# An antibody Fv on the strands of a lactococcin 972 family bacteriocin

The surface covered by the binder consisted mostly of β-strands, with small threonine and alanine side chains lying among methionine, aromatic and basic ones. It belonged to a lactococcin 972 family bacteriocin from Streptomyces.

Target sequence: MAKVAVTASVLLAGMAVATPAQAASGVTRGHIGCFNYSYGDGISTTTVYFHNICKHTATINIWWKDGRIDYMRAATVKANGKGHLKHTGSIKSIYG

Starting Fv: VH: QVQLVESGGGVVKPGGSLRVSCVVSGFTFSAYWMHWVRQAPGKGLEWVSSINQNGSYTNYAESVKGRFTISRDNAKNSLYLQMNSLRAEDTAVYYCARIRLTDNDYYADDPWGQGTLVTVSS VL: QAVVTQPPSVSGAPGQRVIISCTGSGSNIGPGDEVHWYQQLPGTAPKLLIYGNNKRASGVPDRFSGSKSGTSASLAITGLQAEDEADYYCQSVGRNNVIVFGGGTKLTVL

Folding the sequences together gives this model.
């Protein structure tokens, strides 16, 4: 029976990949300028972990939103250095 | 050796304008946030303004918003504070500083300059 | 404005322990907010002493320590020495990205 071809055609036709219906809040990963970064969904606080993959000192700038209030923090990180920044709220934006 | 050298202080009348400058050496200026902090004679430290590494973000104390402008020229390793509509309460020593606000991996040293005195007097 | 409060002065004899407090509110010393400490010797620019609540800057002896609990922070100095006589400032970051210094504490060594 040709039912497998229809199923494979739908998946091969680039249908959106189904995500697990019960997938927990996941880790967000990204790259900006010299930095690879990651953070999870915090309940009341969010910690951003980062790695300066450049061969020179660079600064990462992170904005949190906690209700209507924005908070910003920065870290200056040596070449190949790692670090983290934590604050109340969720991530609004990250600049490198 | 890290150096921060402020200049441009002096005496100015209320309502006047003055620009103070800071020239840095001994570190990669363009990689760091820079700050102005002031100290009135006999008083405590007061944060004035901050600028990020490329100048795309600036922030000001409420007491100076709309009157002061922070800027930088990374090619000249220089930080600036343009002060307009000066008031008596702006009288202070102005410090150029590389203040770290957070993070534990590289903050073993956080140099300040020697300061430049601004006096606002009738 | 945001206000962070320090006692105006503290004193102690050589060898003793002193504690300098830094009291704020949830809007300037709340969860996730860090407190930093500066030492200012007479006639000099401030020098970073403690950062990130409890980390010592380069060259700072381990008799200096910092802590944070709730909306307050403390600087403790043990084994007090004459050269510790200085002004001490705490610094936090308040709401809307303002930077807040405490009013300063003059430490006198008796």
């Amino acid at each position: 029976m040709a039912k497998v071809a229809v199923t494979a055609s739908v998946l091969l036709a680039g249908m959106a990949v189904a995500t697990p219906a019960q997938a927990a809040s996941g880790v967000t990963r990204g790259h900006i300028g010299c930095f690879n970064y990651s953070y999870g969904d915090g309940i009341s606080t969010t910690t951003v972990y980062f790695h300066n993959i450049c061969k020179h000192t660079a600064t990462i700038n992170i904005w949190w939103k906690d209700g209507r209030i924005d908070y910003m923090r920065a870290a200056t990180v040596k070449a190949n250095g790692k670090g983290h920044l934590k604050h109340t709220g969720s991530i609004k934006s990250i600049y490198g | 050796q890290v150096q921060l050298v402020e200049s441009g202080g002096g005496v100015v009348k209320p309502g006047g304008s003055l620009r103070v400058s800071c020239v840095v050496s001994g570190f990669t200026f363009s990689a760091y946030w820079m700050h102005w902090v002031r100290q009135a004679p006999g008083k405590g430290l007061e944060w004035v303004s901050s600028i990020n590494q490329n100048g795309s973000y600036t922030n000001y104390a409420e007491s100076v918003k709309g009157r002061f402008t922070i800027s930088r020229d990374n090619a000249k390793n220089s930080l600036y504070l343009q002060m307009n509509s000066l008031r008596a309460e702006d009288t202070a020593v102005y410090y150029c500083a590389r203040i770290r606000l957070t993070d534990n991996d590289y903050y073993a040293d956080d140099p300040w300059g020697q300061g430049t005195l601004v006096t606002v007097s009738s | 404005q945001a206000v962070v409060t320090q006692p105006p002065s503290v004193s102690g004899a050589p060898g003793q322990r002193v504690i300098i407090s830094c009291t704020g509110s949830g809007s300037n010393i709340g969860p996730g907010d860090e407190v930093h400490w500066y030492q200012q010797l007479p006639g000099t620019a401030p020098k970073l002493l403690i950062y990130g609540n409890n980390k010592r800057a380069s060259g700072v002896p381990d008799r200096f320590s910092g802590s944070k609990s709730g909306t307050s922070a403390s600087l403790a100095i043990t084994g007090l020495q004459a050269e510790d006589e200085a002004d001490y400032y705490c610094q936090s970051v308040g709401r809307n990205n303002v930077i807040v210094f405490g009013g300063g504490t003059k430490l006198t060594v008796l």

All structures were modeled, so every effect on binding is a prediction rather than a measurement. Binder residues are labeled heavy or light and numbered sequentially along each chain; unlabeled residues are the target's. Each candidate was compared with its parent, the best design at the time.

## Heavy CDR3 and light CDR1

The heavy D105->V/Y106->T candidate was predicted to bind about as well as the parent, which was retained. Valine packed against A75 and T76, where aspartate had made no steady contact, and threonine took over the tyrosine's contact with K78. The added packing brought no evident net benefit.

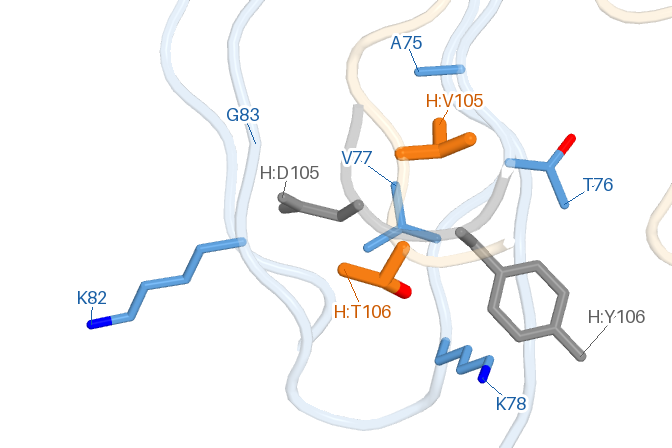
Heavy D105->V/Y106->T near A75, T76 and K78, with old side chains gray, new ones orange and target residues blue. Here and below, any dashes link polar atoms that lie close in one sampled model; the discussion ignores those that don't recur across predictions.

Heavy T102->Q with light G32->D was computed to enhance affinity, and this candidate became the parent. The longer glutamine kept the contact with L85 and also reached R73, while light N97 gained a backbone-to-backbone hydrogen bond with M72. Light position 32 only grazed K86 before and after. Neither substitution was tested alone.

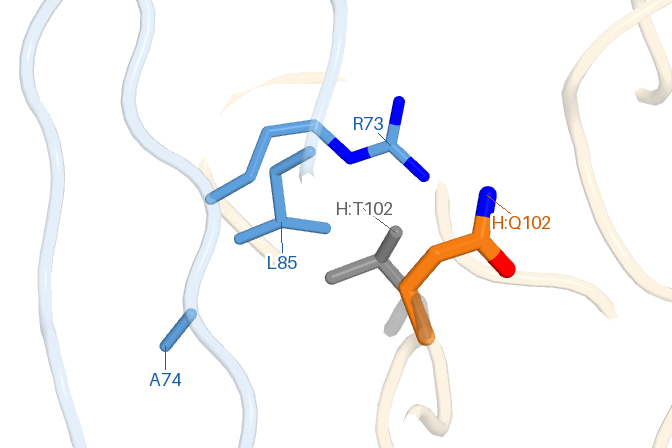
Heavy T102->Q beside R73, A74 and L85.

The predicted effect of heavy N104->R was a reduction in binding. Asparagine had hydrogen-bonded to the H84 backbone, whereas arginine found no steady partner, suggesting that the short amide fitted better. Elsewhere, light D32 settled against K86, but light N97 lost its new backbone bond.

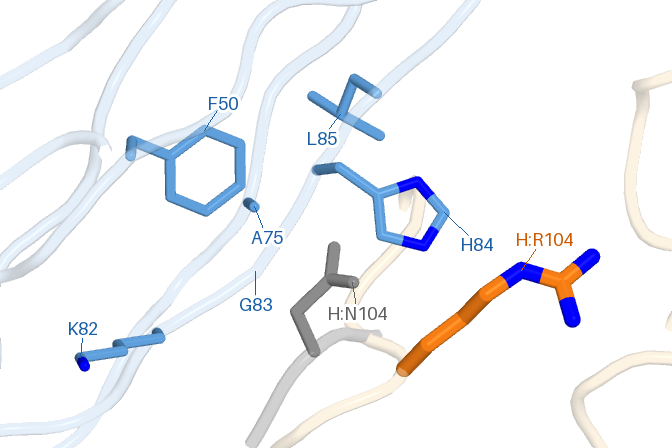
Heavy N104->R near G83, H84 and L85.

## The CDR1 loops and their neighbors

Heavy A31->P/Q102->T/Y107->N was modeled as probably tighter than the parent and was carried forward. Proline preserved alanine's packing on T57 and its backbone hydrogen bond to T59. The restored threonine kept L85 but released R73, heavy position 107 lost its hydrogen bond to T57, and heavy Q53 lost one to N61. These losses do not explain the gain, though proline may have stiffened its loop.

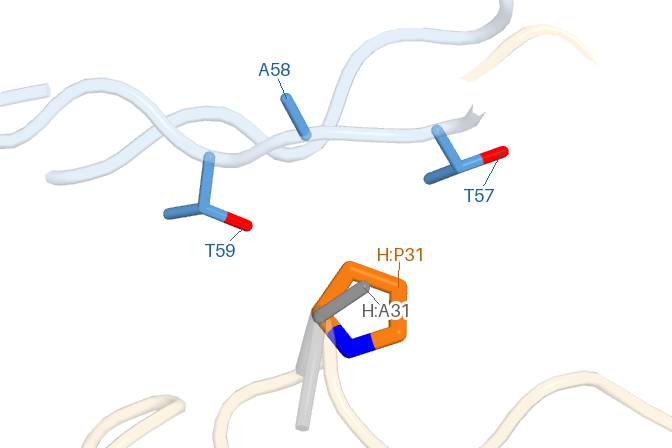
Heavy A31->P beside T57, A58 and T59.

The light D33->G candidate was a better predicted binder and became the parent. Glycine gave up a salt bridge with R73 and a hydrogen bond to H87. Light V93 also lost hold of R73, and light N97 traded packing on M72 for a hydrogen bond to its backbone. Possibly the carboxylate had cost more to desolvate than its bonds repaid, or glycine let the loop relax.

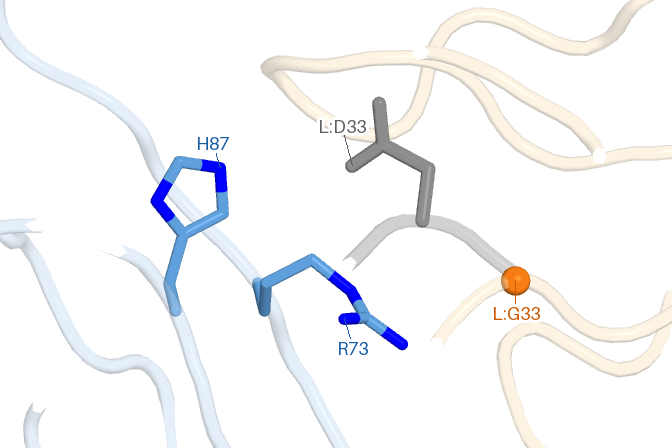
Light D33->G beside R73 and H87.

Heavy P31->M/N54->D/Y57->K with light D32->H was computed to reduce affinity sharply. In the parent, heavy P31 had met T57 and T59, heavy Y57 had covered W63 and M72, and light D32 had formed a salt bridge with K86; heavy N54 had no steady partner. The candidate could not be placed reliably. Lysine may have suited the nonpolar W63 and M72 patch poorly.

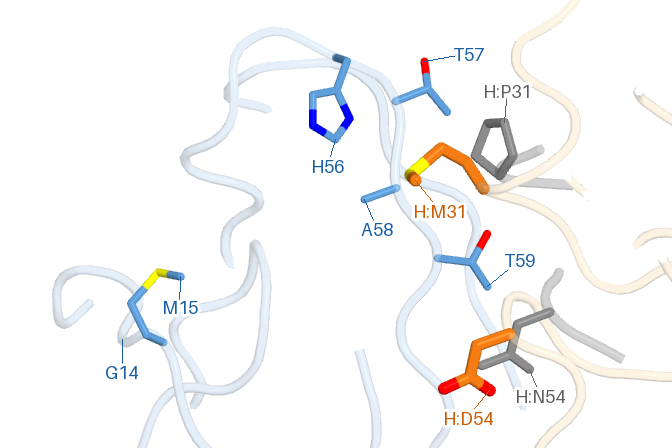
Heavy P31->M/N54->D with H56, T57, A58 and T59.

## The face around N61 and A74

Judged against the parent, heavy W33->F/T58->I/T102->S/N104->T weakened predicted binding. Phenylalanine kept M72 and A74 and touched T59 and N61, but could not donate tryptophan's hydrogen bond to N61; heavy N52 supplied one instead. Serine only brushed L85, heavy T104 lacked the bond to H84, and heavy position 58 stayed out of contact. Light N96 also lost a hydrogen bond to the M72 backbone, so no single cause stood out.

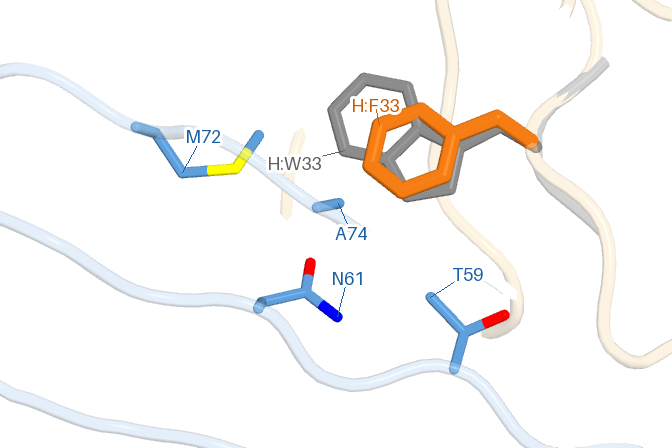
Heavy W33->F among T59, N61, M72 and A74.

Heavy N54->I/L101->F/T102->S was modeled as probably looser than the parent. Heavy position 54 remained unengaged, and phenylalanine rested on A74 as leucine had. Serine again loosened the L85 contact, hinting that threonine's methyl group was useful there. Heavy Y57 and light N96 also lost contacts with M72, although light N97 gained one.

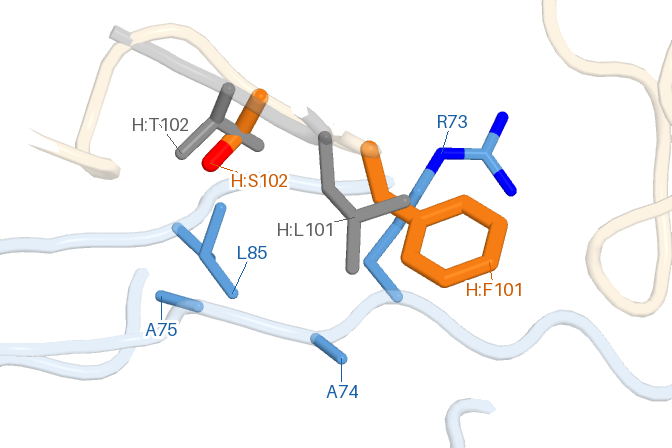
Heavy L101->F/T102->S near R73, A74 and L85.

The candidate bearing heavy P31->T/Q53->R/L101->I and light R95->I was a far worse predicted binder. The replaced heavy residues had contacted T57, T59, N61 and A74, and light R95 had lain against Y71. No dependable pose emerged, so the new contacts were unknown. Arginine may have been unable to reproduce glutamine's hydrogen bonds to N61 and the T59 backbone.

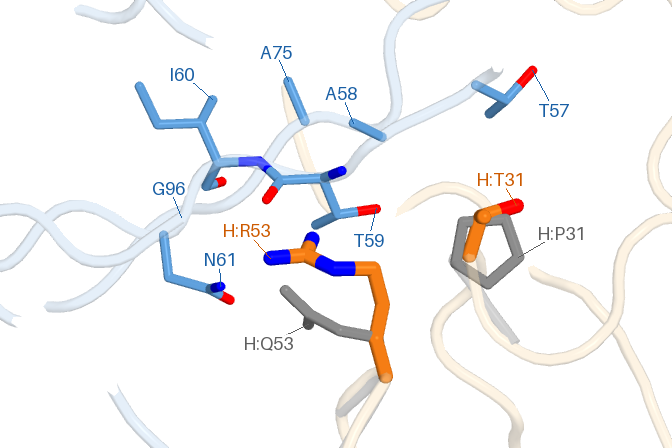
Heavy P31->T/Q53->R laid onto the parent's pose, near T57, T59 and N61.

## The edge around T76, K78 and H84

Heavy Y32->E/Y57->F/N104->W/Y106->E was computed to be strongly affinity-reducing. Heavy E32 lost T57 and scarcely reached T76, heavy F57 kept W63 but lost M72, and heavy E106 only skimmed K78. Tryptophan retained the H84 backbone bond and spread across F50, A75, V77, G83 and H84. That broad new contact apparently could not offset the other changes.

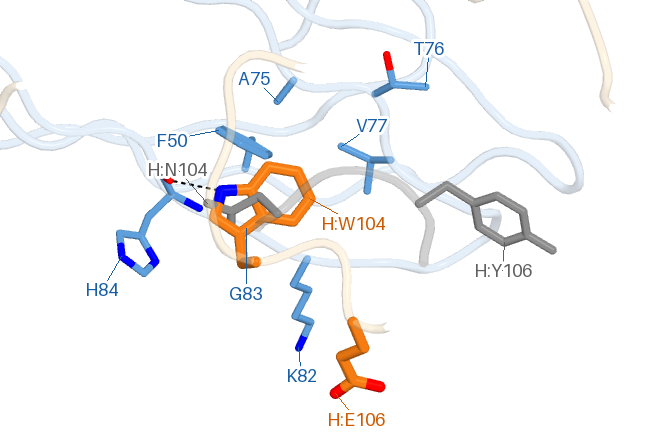
Heavy N104->W/Y106->E near F50, A75, V77 and H84.

The predicted effect of heavy Y106->D was neutral, and the parent stayed. Aspartate maintained the packing on K78 and added a salt bridge. Ion pairs open to water often yield little, which may explain the result.

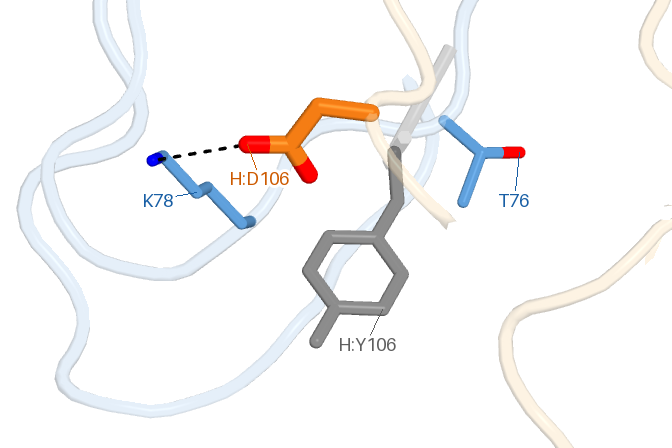
Heavy Y106->D beside T76 and K78.

Heavy Q53->Y/N54->D/L101->P/N104->T was expected to bind far more loosely than the parent. The substitutions replaced residues that had hydrogen-bonded to T59, N61 and H84 and packed on A74, along with the unengaged heavy N54. Proline could have distorted heavy CDR3, but without a trustworthy pose the cause remained open.

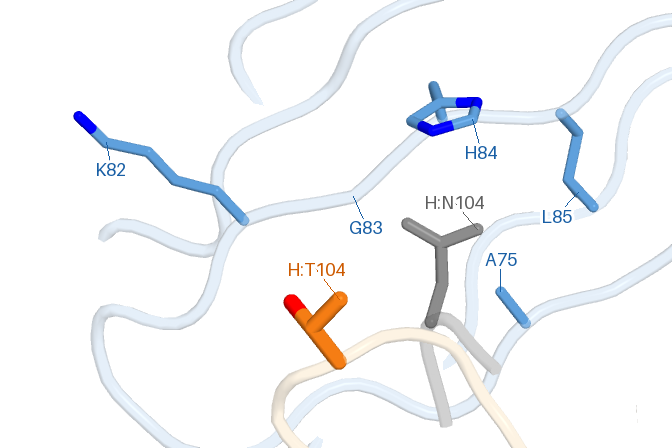
Heavy N104->T near G83, H84 and L85.

## The contacts at T57, T76 and Y71

The candidate with heavy Y32->N/D105->E/Y106->F and light R95->Y was predicted to be a much poorer binder. Heavy position 105 still made no steady contact, heavy F106 kept K78, and light Y95 kept Y71. The clearest change was at heavy position 32, where a ring resting on T57 and T76 gave way to an amide that hardly reached T59 and T76.

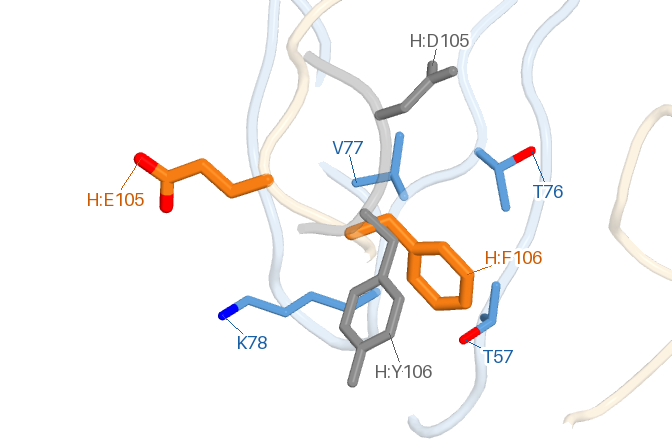
Heavy D105->E/Y106->F near T76, V77 and K78, with the parent laid onto the new pose.

Heavy Y32->H/S56->H with light R95->K was computed to lower affinity. Heavy H32 held T76 but lost T57, heavy position 56 stayed unengaged, and lysine met Y71 as arginine had. The missing tyrosine was again a plausible cause, though its replacement was not tested alone.

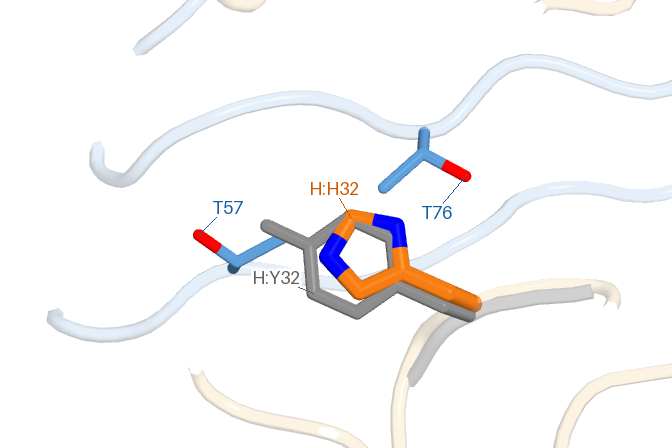
Heavy Y32->H beside T57 and T76.

## The strand bearing M72 and R73

The predicted effect of heavy W33->L/T102->Q with light G33->N/V93->I was an improvement, and all four substitutions were kept. Leucine retained only A74 of the tryptophan's partners, and heavy N52 took over the bond to N61. Glutamine added R73 to its L85 contact. At two previously unengaged positions, light I93 packed on R73 and light N33 grazed it.

The pose shifted: heavy L101 moved from A74 onto M72 and R73, while light N96 lost its M72 bond and light N97 left R73. Enclosing the arginine's aliphatic stem from both chains may have helped, but the gain belonged to the combination.

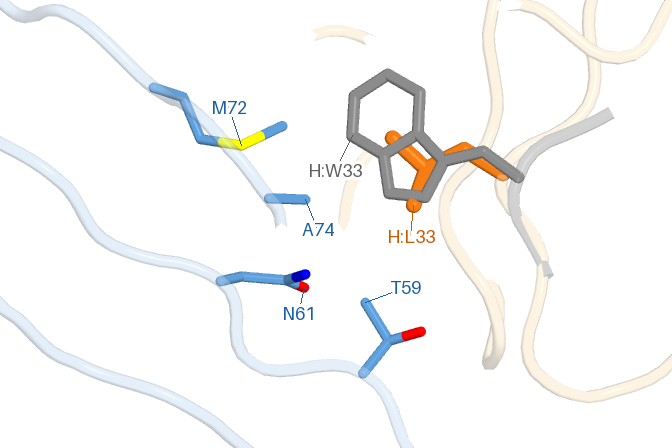
Heavy W33->L among T59, N61, M72 and A74.

## The interface as a whole

That candidate was the best overall, with far better predicted binding than the start and a moderately confident interface. It carried heavy A31->P/W33->L/T102->Q/Y107->N and light G32->D/D33->N/V93->I.

Final Fv: VH: QVQLVESGGGVVKPGGSLRVSCVVSGFTFSPYLMHWVRQAPGKGLEWVSSINQNGSYTNYAESVKGRFTISRDNAKNSLYLQMNSLRAEDTAVYYCARIRLQDNDYNADDPWGQGTLVTVSS VL: QAVVTQPPSVSGAPGQRVIISCTGSGSNIGPDNEVHWYQQLPGTAPKLLIYGNNKRASGVPDRFSGSKSGTSASLAITGLQAEDEADYYCQSIGRNNVIVFGGGTKLTVL

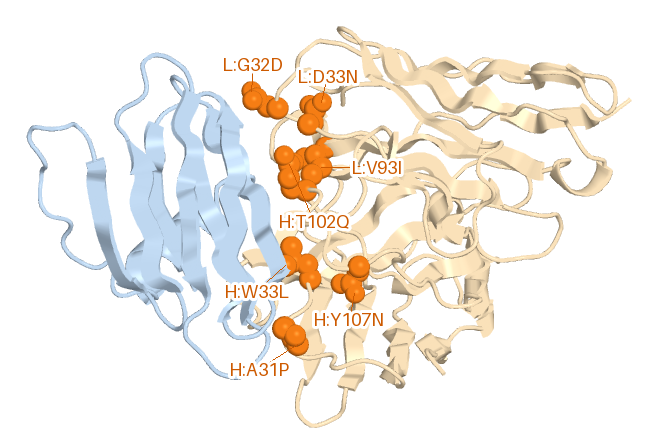
The final complex, with the target pale blue, the binder pale orange and side chains differing from the start as orange spheres.

The predictions favored nonpolar packing around M72 and R73: aromatic heavy Y57 over W63 and M72, aliphatic heavy L101 and light I93 against R73, and a glutamine or threonine at heavy position 102 reaching L85. Neutral amides supplied hydrogen bonds, from heavy N52 and Q53 to N61, heavy Q53 to the T59 backbone, and light N97 to the M72 backbone. Heavy P31 and Y32 covered T57 and T76, while light D32 engaged R73, H87 and T88.

Salt bridges appeared dispensable, since adding one to K78 was neutral and replacing the aspartate paired with R73 helped. Heavy position 106 tolerated smaller polar residues. The predictions disfavored arginine in place of heavy N104 and, on the weaker evidence of combined substitutions, serine at heavy position 102 and replacement of heavy Y32, Q53 or Y57.